# Antibody variants against the flagellar chaperone FliS

The target is FliS from Desulfovibrionales, a secretion chaperone that holds flagellin before its export. The site is a helical surface with hydrophobic side chains alongside polar and charged ones, and the binder is an antibody Fv. All structures and binding changes here are computational predictions, not measurements.

Target sequence: MYSNAARAYFSTKVNTTSQEELVVMLFEAAIKFLEQAKIKIEEKDYQEKGNAISKTLDIIAELDSSLNTERGGEVAQNLHALYQFCQSRLLMANLKMDVQIIDEVIGMLKEVGSAFAEVIQSQKLK

Starting Fv: VH: QVQLVQSGAEVKKPGASVKVSCKAFGYNFTGYYIHWVRQAPGQGLEWVGWISPSGRYTRYAQKFQGRVTMTRDTSISTAYMELSRLRSDDTAVYYCARTNLGPFFGMDSWGQGTMVTVSS VL: DIQMTQSPSSVSASVGDRVTIACQASQYVDSYLNWYQQRPGKAPQLLIYAASKLQSGVPSRFSGSGSGTDFTLTINSLQPEDFATYYCQQSWYYPSTFGGGTKLEIK

Here is the predicted structure of the unmutated complex.
């Protein structure tokens, strides 16, 4: 489903991580930056809020660009639509300083990220 | 073939609770959000809320917050909506419906509906 | 809450006619607008998603257009089975909200 681009993105930070583990780490990083963005909104630190959202947008763009939508079937097409939605919502959240929209995106990323993590865990326990 | 089959009609008194079930067939249940939508007699559609594919997350319309609980049991491919402290204006047909990966997708399969009647 | 205003609330038409139904959101909803058909006594069925994308199995005489706040469902060459109530639904903001419906009746 995902190309080696996600592995290349994180290659400087991990030595032994599989492609699937790199995707999980990308989701975890995106969620971490969004939690930071919420804190920065509350602190009225608009520069760091914008930086955190921008880093999240970069991660989502990498996840989206790594999809093989022509060969990944319906799941890849639906992930693409999810990533596009998240990007649009985060642009709105950044403009409106809306923590509820950020929470919505965190929830969706957690759902998908947990599904990948569960697949990886299941494969290791076999 | 995708199918959502709901539990049968219920007649309840004000103040009671109702729990409606929605059993899924013909698809991977764990990949979809389950929404609940109601329709009072002769009225339009009203979104009640959703439960996420894992069941860890729910979202309810504000007017139902505190009275509705949505759960799901992946072992039997079934989702549930429980509505408490029923009032006569809760009388409606309650539908379950699914969306893929995100709750913003179109509801592409619906249950047949469950009539809940609240009367003295 | 985002209010979804459908017009007309009802329309009488003949088989073979072209019918247009409008839906207006009270705020910007991008393209996250769905259309449903509901026949009497039946559950709704998805016709159009993402404003303009035709759901699998839906006849090509149905089409959707619009973005932002103004959306249109068009039925070309009306058929007897098209007599139903039509709802738009925005999925951009919570709570997700439906229009009041447009009842399409045979003339």
């Amino acid at each position: 489903m995902y190309s080696n681009a996600a592995r290349a993105y994180f290659s400087t930070k991990v030595n032994t991580t599989s492609q699937e583990e790199l995707v999980v780490m990308l989701f975890e990083a995106a969620i971490k930056f969004l939690e930071q963005a919420k804190i920065k909104i509350e602190e009225k630190d608009y520069q760091e809020k914008g930086n955190a959202i921008s880093k999240t947008l970069d991660i989502i763009a990498e996840l989206d660009s790594s999809l093989n939508t022509e060969r990944g079937g319906e799941v890849a097409q639906n992930l693409h639509a999810l990533y596009q939605f998240c990007q649009s919502r985060l642009l709105m959240a950044n403009l409106k300083m809306d923590v509820q929209i950020i929470d919505e995106v965190i929830g969706m990323l957690k759902e998908v990220g947990s599904a990948f993590a569960e697949v990886i865990q299941s494969q290791k326990l076999k | 073939q995708v199918q959502l089959v709901q539990s049968g009609a219920e007649v309840k008194k004000p103040g009671a609770s109702v729990k409606v079930s929605c059993k899924a067939f013909g698809y991977n249940f764990t990949g979809y959000y389950i929404h609940w939508v109601r329709q009072a007699p002769g009225q339009g559609l009203e979104w009640v809320g959703w439960i996420s594919p894992s069941g860890r997350y729910t979202r309810y319309a504000q007017k139902f917050q505190g009275r509705v609980t949505m759960t799901r049991d992946t072992s039997i491919s079934t989702a549930y909506m429980e509505l408490s402290r029923l009032r006569s204006d809760d009388t409606a047909v309650y539908y379950c419906a699914r969306t893929n990966l995100g709750p913003f997708f179109g509801m592409d399969s619906w249950g047949q509906g469950t009539m809940v009647t609240v009367s003295s | 809450d985002i209010q979804m205003t459908q017009s007309p609330s009802s329309v009488s038409a003949s088989v073979g006619d072209r019918v247009t139904i409008a839906c207006q959101a009270s705020q910007y909803v991008d393209s996250y607008l769905n259309w449903y058909q509901q026949r009497p006594g039946k559950a709704p069925q998805l016709l159009i998603y993402a404003a303009s994308k035709l759901q699998s199995g839906v006849p090509s005489r149905f089409s959707g257009s619009g973005s932002g706040t103004d959306f249109t469902l068009t039925i070309n060459s009306l058929q007897p089975e098209d007599f139903a109530t039509y709802y738009c639904q925005q999925s951009w903001y919570y709570p997700s909200t439906f229009g009041g419906g447009t009842k399409l009746e045979i003339k």

Numbering is sequential along each chain and follows no antibody scheme. Antibody residues are marked heavy or light, and all others belong to FliS. Each variant is built on and compared with the parent sequence, meaning the best design up to that point.

## 1. Heavy F104K/F105E

In CDR-H3, heavy Phe104 rests against Ala81, Leu82, Phe85 and Met108, while heavy Phe105 meets Asn78 and Ala81. Replacing them with lysine and glutamate is predicted to weaken binding greatly. No reliable pose emerges, probably because charged groups are costly to bury against this mostly nonpolar patch.

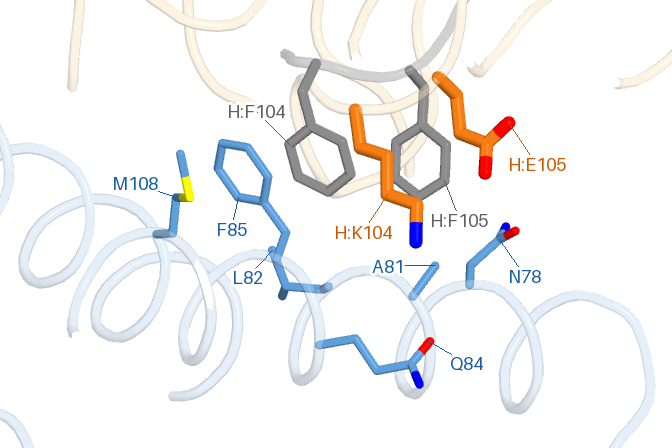
Heavy F104K/F105E near Ala81, Leu82, Phe85 and Met108, with old side chains gray, new ones orange and target residues blue. In every panel, a dashed line is a polar contact in that particular model; the description keeps to bonds found in a majority of the models.

## 2. Heavy Y33M

Heavy Tyr33 in CDR-H1 only grazes Met108 and Glu111. With methionine there, the variant ranks far lower and cannot be placed on FliS with confidence. Such light contacts do not explain the loss, though the ring may support the neighboring loops.

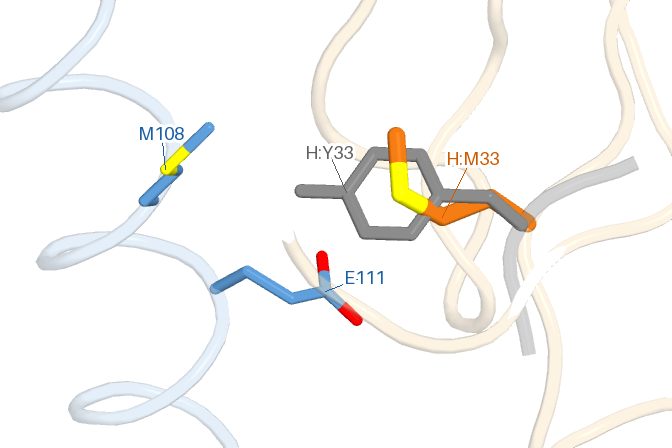
Heavy Y33M beside Met108 and Glu111.

## 3. Heavy S52T/light Y93R

Heavy Ser52 in CDR-H2 hydrogen-bonds to Glu111, and light Tyr93 in CDR-L3 brushes Arg89, Met92 and Lys96. The pair of replacements comes out far behind in the prediction, with no dependable pose. Threonine may crowd Glu111, or arginine may be repelled by the basic target residues nearby.

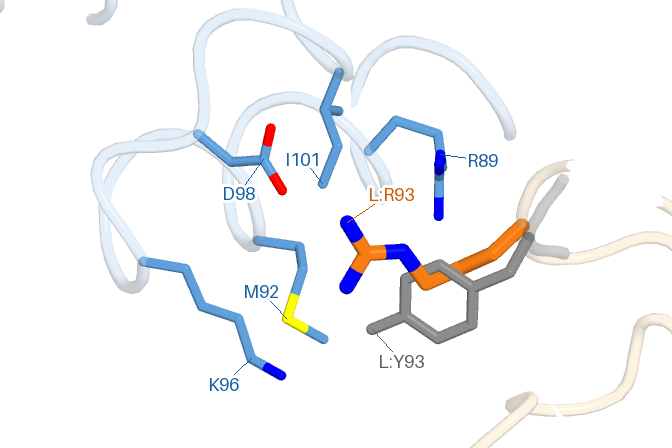
Light Y93R overlaid on the parent pose, near Arg89, Met92 and Lys96.

## 4. Heavy G102E

Heavy Gly102 in CDR-H3 makes marginal contact with Leu82. Glutamate here is computed to be strongly unfavorable, and the binding mode becomes uncertain. The loop may need glycine's flexibility, or lack room for a charged side chain beside the target's leucine.

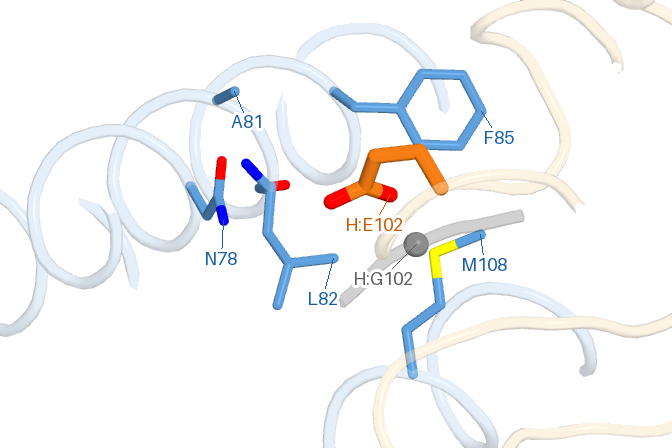
Heavy G102E with Asn78, Leu82 and Phe85.

## 5. Heavy L101W/F104W

Heavy Leu101 lies against Asn78 and Leu79, and heavy Phe104 covers the patch around Leu82 and Phe85. Tryptophan at both CDR-H3 positions ranks far below the parent sequence. There is no trustworthy pose, which suggests that one or both larger rings do not fit, despite being hydrophobic.

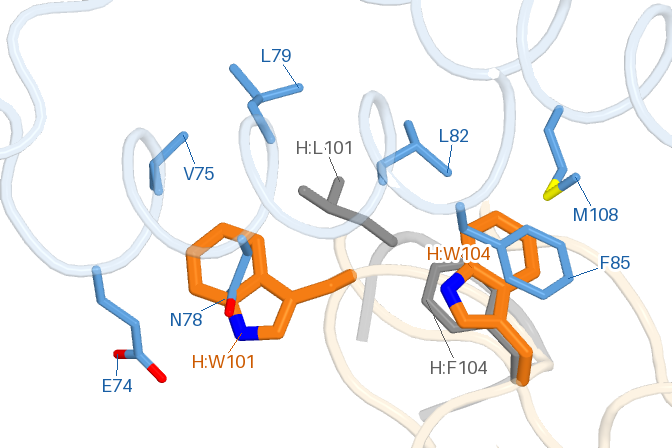
Heavy L101W/F104W overlaid on the parent pose, near Asn78, Leu79, Leu82 and Phe85.

## 6. Heavy S52Y/Y57W

In CDR-H2, heavy Ser52 hydrogen-bonds to Glu111, and heavy Tyr57 leans on Lys110 and Glu111. Enlarging both is predicted to weaken binding sharply, and leaves the pose unresolved. Tyrosine probably cannot put its hydroxyl where serine does, although the tryptophan may share the blame.

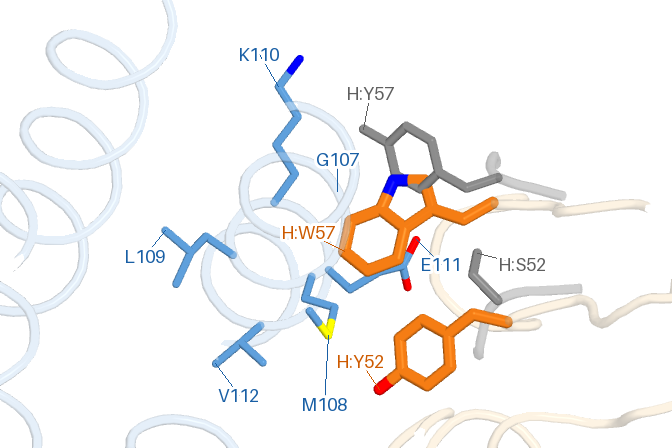
Heavy S52Y/Y57W overlaid on the parent pose, near Gly107, Lys110 and Glu111.

## 7. Light W92L

Light Trp92 in CDR-L3 spans Phe85, Ser88, Arg89 and Met92, with a backbone hydrogen bond to Arg89. The leucine variant comes out ahead in the prediction and becomes the parent sequence. Leucine keeps only the Phe85 contact, so the contacts do not account for the gain.

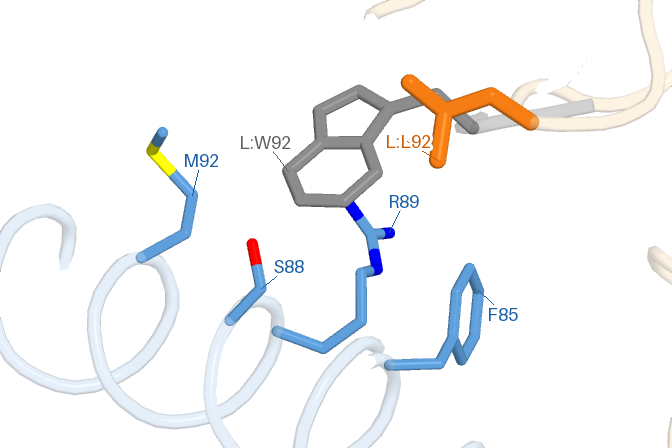
Light W92L against Phe85, Ser88, Arg89 and Met92.

## 8. Heavy P53R

Heavy Pro53 sits against Glu111, between the two CDR-H2 serines that hydrogen-bond to that glutamate. Arginine is computed to be highly unfavorable and yields no reliable pose. Proline may help shape the loop, a role that a complementary charge would not fill.

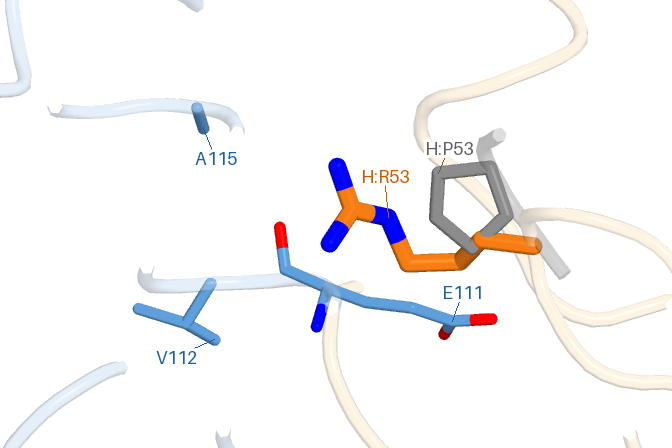
Heavy P53R near Glu111, Val112 and Ala115.

## 9. Heavy R56D/light D30E

Heavy Arg56 in CDR-H2 skims Lys110, Glu111 and Ser114, while light Asp30 in CDR-L1 has no consistent target contact. Together the replacements are predicted to strengthen binding, and both are carried forward. Heavy Asp56 grazes Glu111, and light Glu30 just reaches Ser88. Removing a positive charge near Lys110 may help, but neither replacement is tested alone.

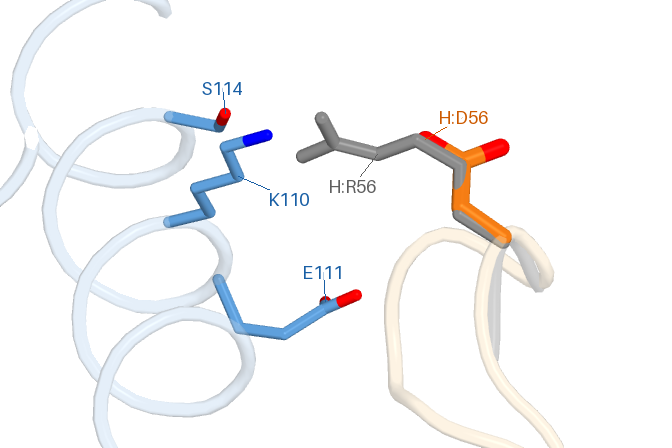
Heavy R56D near Lys110, Glu111 and Ser114.

## 10. Heavy S52P/Y57R

Heavy Ser52 still hydrogen-bonds to Glu111, and heavy Tyr57 now lies over Gly107 and Glu111. With proline and arginine in their places, the variant ranks far lower and has no credible pose. Proline removes the hydroxyl and may distort CDR-H2, and losing the aromatic ring could add to the cost.

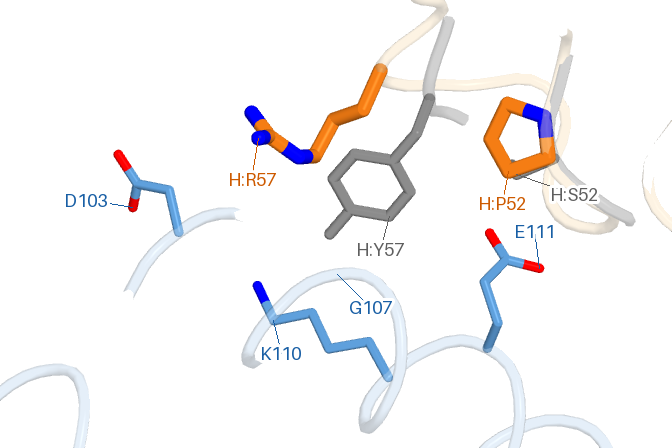
Heavy S52P/Y57R overlaid on the parent pose, near Gly107, Lys110 and Glu111.

## 11. Light E30Y

Light Glu30 makes only glancing contact with Ser88. Tyrosine comes out far behind in the prediction. It finds no steady partner, the pose shifts, and heavy Phe104 loses Met108. A bulky ring at the rim may therefore disturb packing elsewhere in the interface.

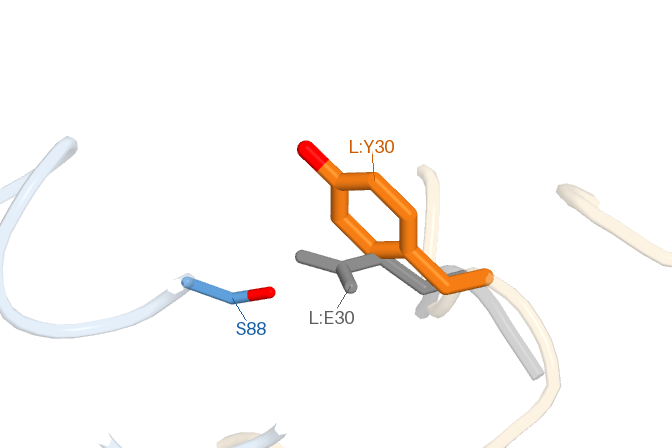
Light E30Y beside Ser88.

## 12. Heavy F104H/light L92W

Heavy Phe104 contacts Ala81, Leu82, Phe85 and Met108, and light Leu92 contacts Phe85. Introducing histidine while restoring tryptophan is computed to be favorable, giving a new parent sequence.

Heavy His104 keeps Leu82 and Phe85, and light Trp92 recovers its broad packing and backbone hydrogen bond to Arg89. Elsewhere, light Tyr94 gains a hydrogen bond to Glu104, while heavy Tyr57 loses its packing against Glu111. Since leucine outranks tryptophan in variant 7, the histidine or the pairing may matter, but their effects are not separated here.

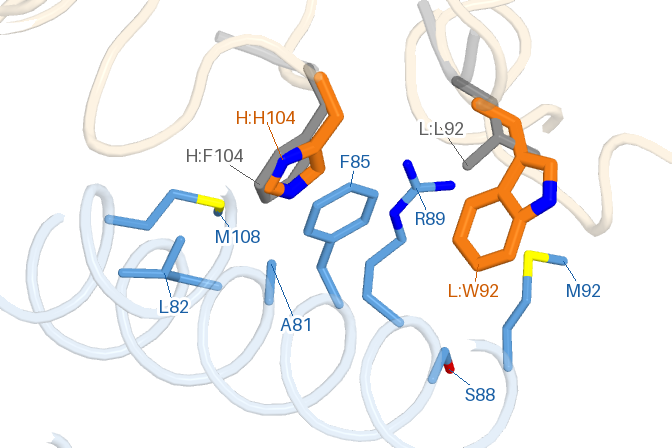
Heavy F104H/light L92W around Leu82, Phe85, Arg89 and Met108.

## 13. Heavy P53R/H104F

Heavy Pro53 touches Glu111, and heavy His104 touches Leu82 and Phe85. This variant ranks lower than the parent sequence.

Heavy Arg53 forms salt bridges with Glu111 and Glu118, hydrogen-bonds to Ser114 and meets Ala115, while heavy Phe104 regains Ala81 and Met108. However, heavy Asp56 now lies close to the like-charged Glu111, and light Tyr94 loses its hydrogen bond to Glu104. These costs, or the loss of proline's rigidity, may outweigh the added contacts.

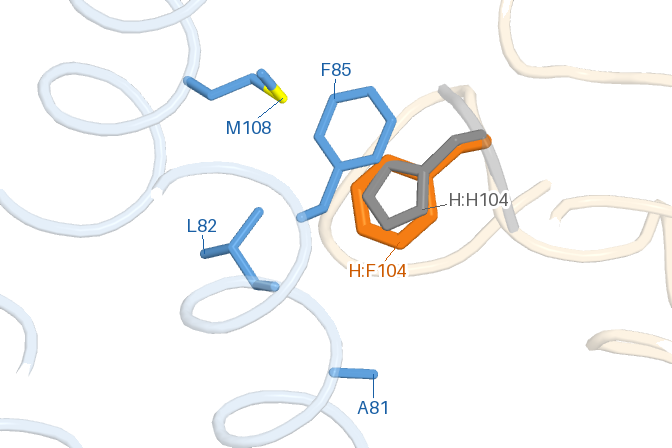
Heavy H104F with Ala81, Leu82, Phe85 and Met108.

## 14. Light W92F

Light Trp92 again covers Phe85, Ser88, Arg89 and Met92. Phenylalanine is predicted to weaken binding. It retains the same partners and the backbone hydrogen bond, and light Glu30 even gains a hydrogen bond to Ser88. The contacts offer no clear reason, though the two rings may differ in fit.

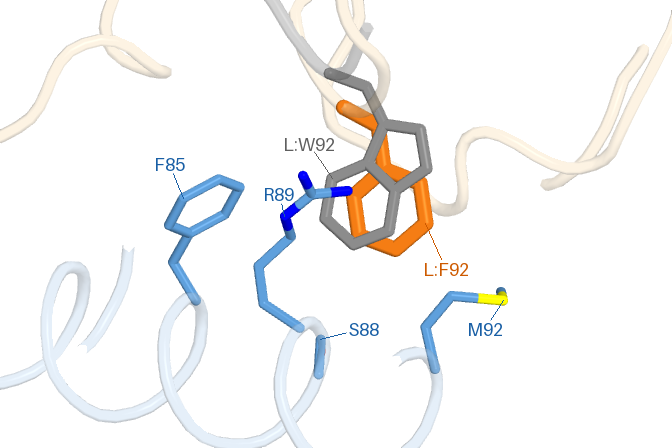
Light W92F against Phe85, Ser88, Arg89 and Met92.

## 15. Heavy F105L

In the parent sequence, heavy Phe105 presses against Asn78, Ala81 and Leu82. The leucine replacement is computed to be unfavorable. Only the Asn78 contact survives, suggesting that the aromatic ring is needed to reach the nonpolar residues a helical turn away.

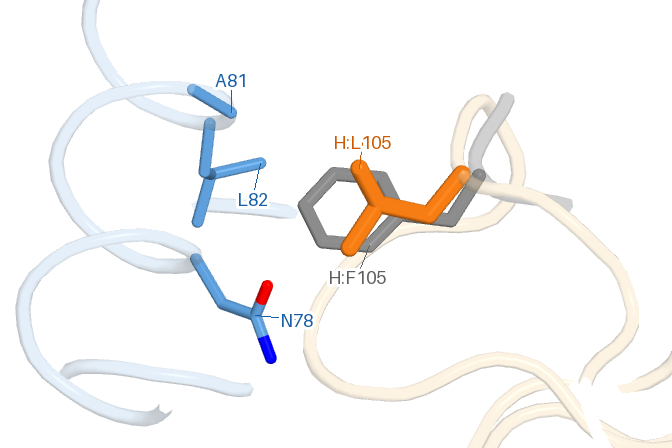
Heavy F105L beside Asn78, Ala81 and Leu82.

## 16. Heavy N100P

Heavy Asn100 in CDR-H3 now lies at the edge of contact with Asn78. Proline ranks higher and joins the parent sequence. Its contact with Asn78 is just as faint, so the benefit may come from stiffening the loop in a shape suited to the site.

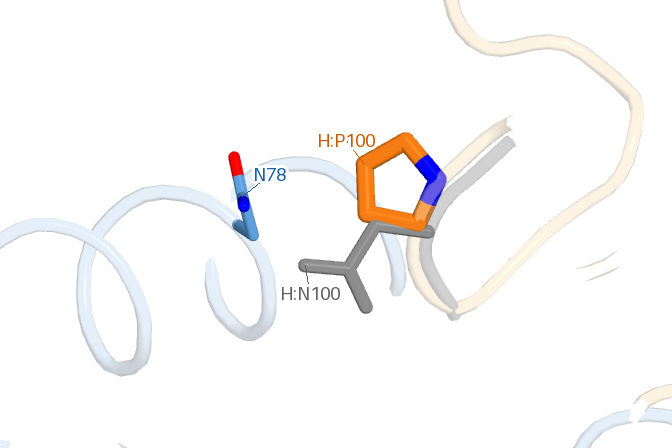
Heavy N100P beside Asn78.

## 17. Heavy T30Q/P53R

Heavy Thr30 in CDR-H1 has no regular target partner, and heavy Pro53 rests on Glu111. The variant comes out far behind in the prediction. Heavy Gln30 also finds no partner, heavy Arg53 again forms salt bridges with Glu111 and Glu118, and heavy Pro100 settles against Asn78. These contacts do not explain the drop. Every variant containing heavy P53R ranks lower, which hints at a structural role for that proline, although the glutamine may contribute here.

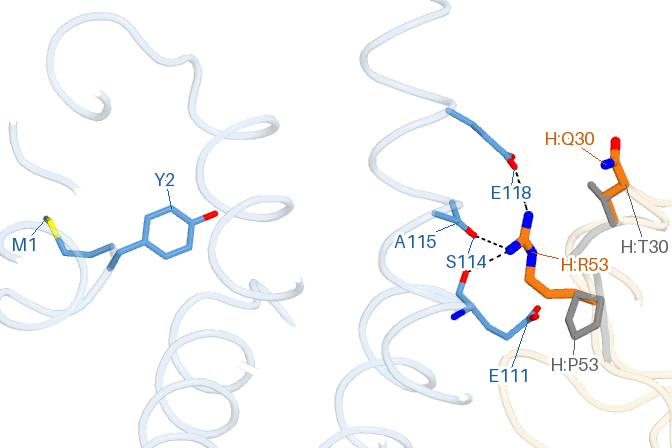
Heavy T30Q/P53R with Glu111, Ser114, Ala115 and Glu118.

## The resulting design

The best design is variant 16, which ranks far higher than the starting Fv. It carries heavy R56D/N100P/F104H and light D30E, and its interface is predicted with confidence.

Final Fv: VH: QVQLVQSGAEVKKPGASVKVSCKAFGYNFTGYYIHWVRQAPGQGLEWVGWISPSGDYTRYAQKFQGRVTMTRDTSISTAYMELSRLRSDDTAVYYCARTPLGPHFGMDSWGQGTMVTVSS VL: DIQMTQSPSSVSASVGDRVTIACQASQYVESYLNWYQQRPGKAPQLLIYAASKLQSGVPSRFSGSGSGTDFTLTINSLQPEDFATYYCQQSWYYPSTFGGGTKLEIK

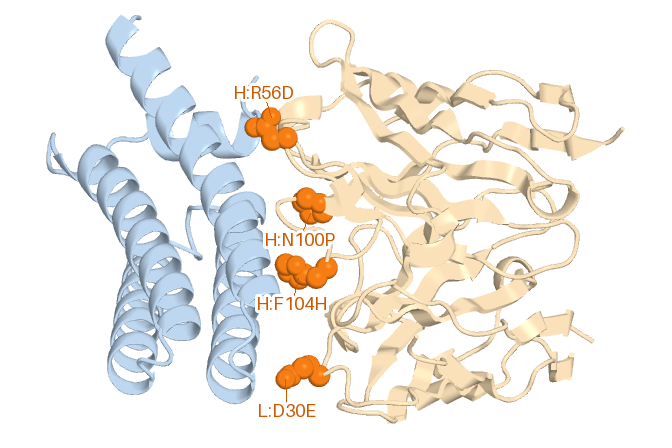
The whole final complex, with FliS pale blue, the antibody pale orange and side chains that differ from the start as orange spheres.

## What FliS wants from a binder

The predictions favor well-fitted, largely nonpolar packing from Asn78 to Met92. Heavy Leu101 covers Asn78 and Leu79, and heavy Phe105 supplies a ring that reaches Ala81 and Leu82. Heavy His104, light Tyr32 and light Trp92 gather around Phe85. At light 92, tryptophan is preferred to phenylalanine alongside heavy His104, whereas leucine is preferred to tryptophan alongside heavy Phe104.

At the acidic residues, the predictions favor neutral hydrogen-bond donors. Heavy Ser52 and heavy Ser54 hold Glu111, with packing from heavy Pro53 and heavy Tyr57, and light Tyr94 bonds to Glu104. Around these contacts, they favor heavy Tyr33, heavy Pro100 and heavy Gly102, plus the combination of heavy Asp56 and light Glu30.

The changes to avoid, on these predictions, are charges at the tip of CDR-H3, paired tryptophans at heavy 101 and 104, joint replacement of heavy Ser52 and heavy Tyr57, and tyrosine at light 30. Arginine at heavy 53 also appears only in lower-ranking variants, even when it adds salt bridges.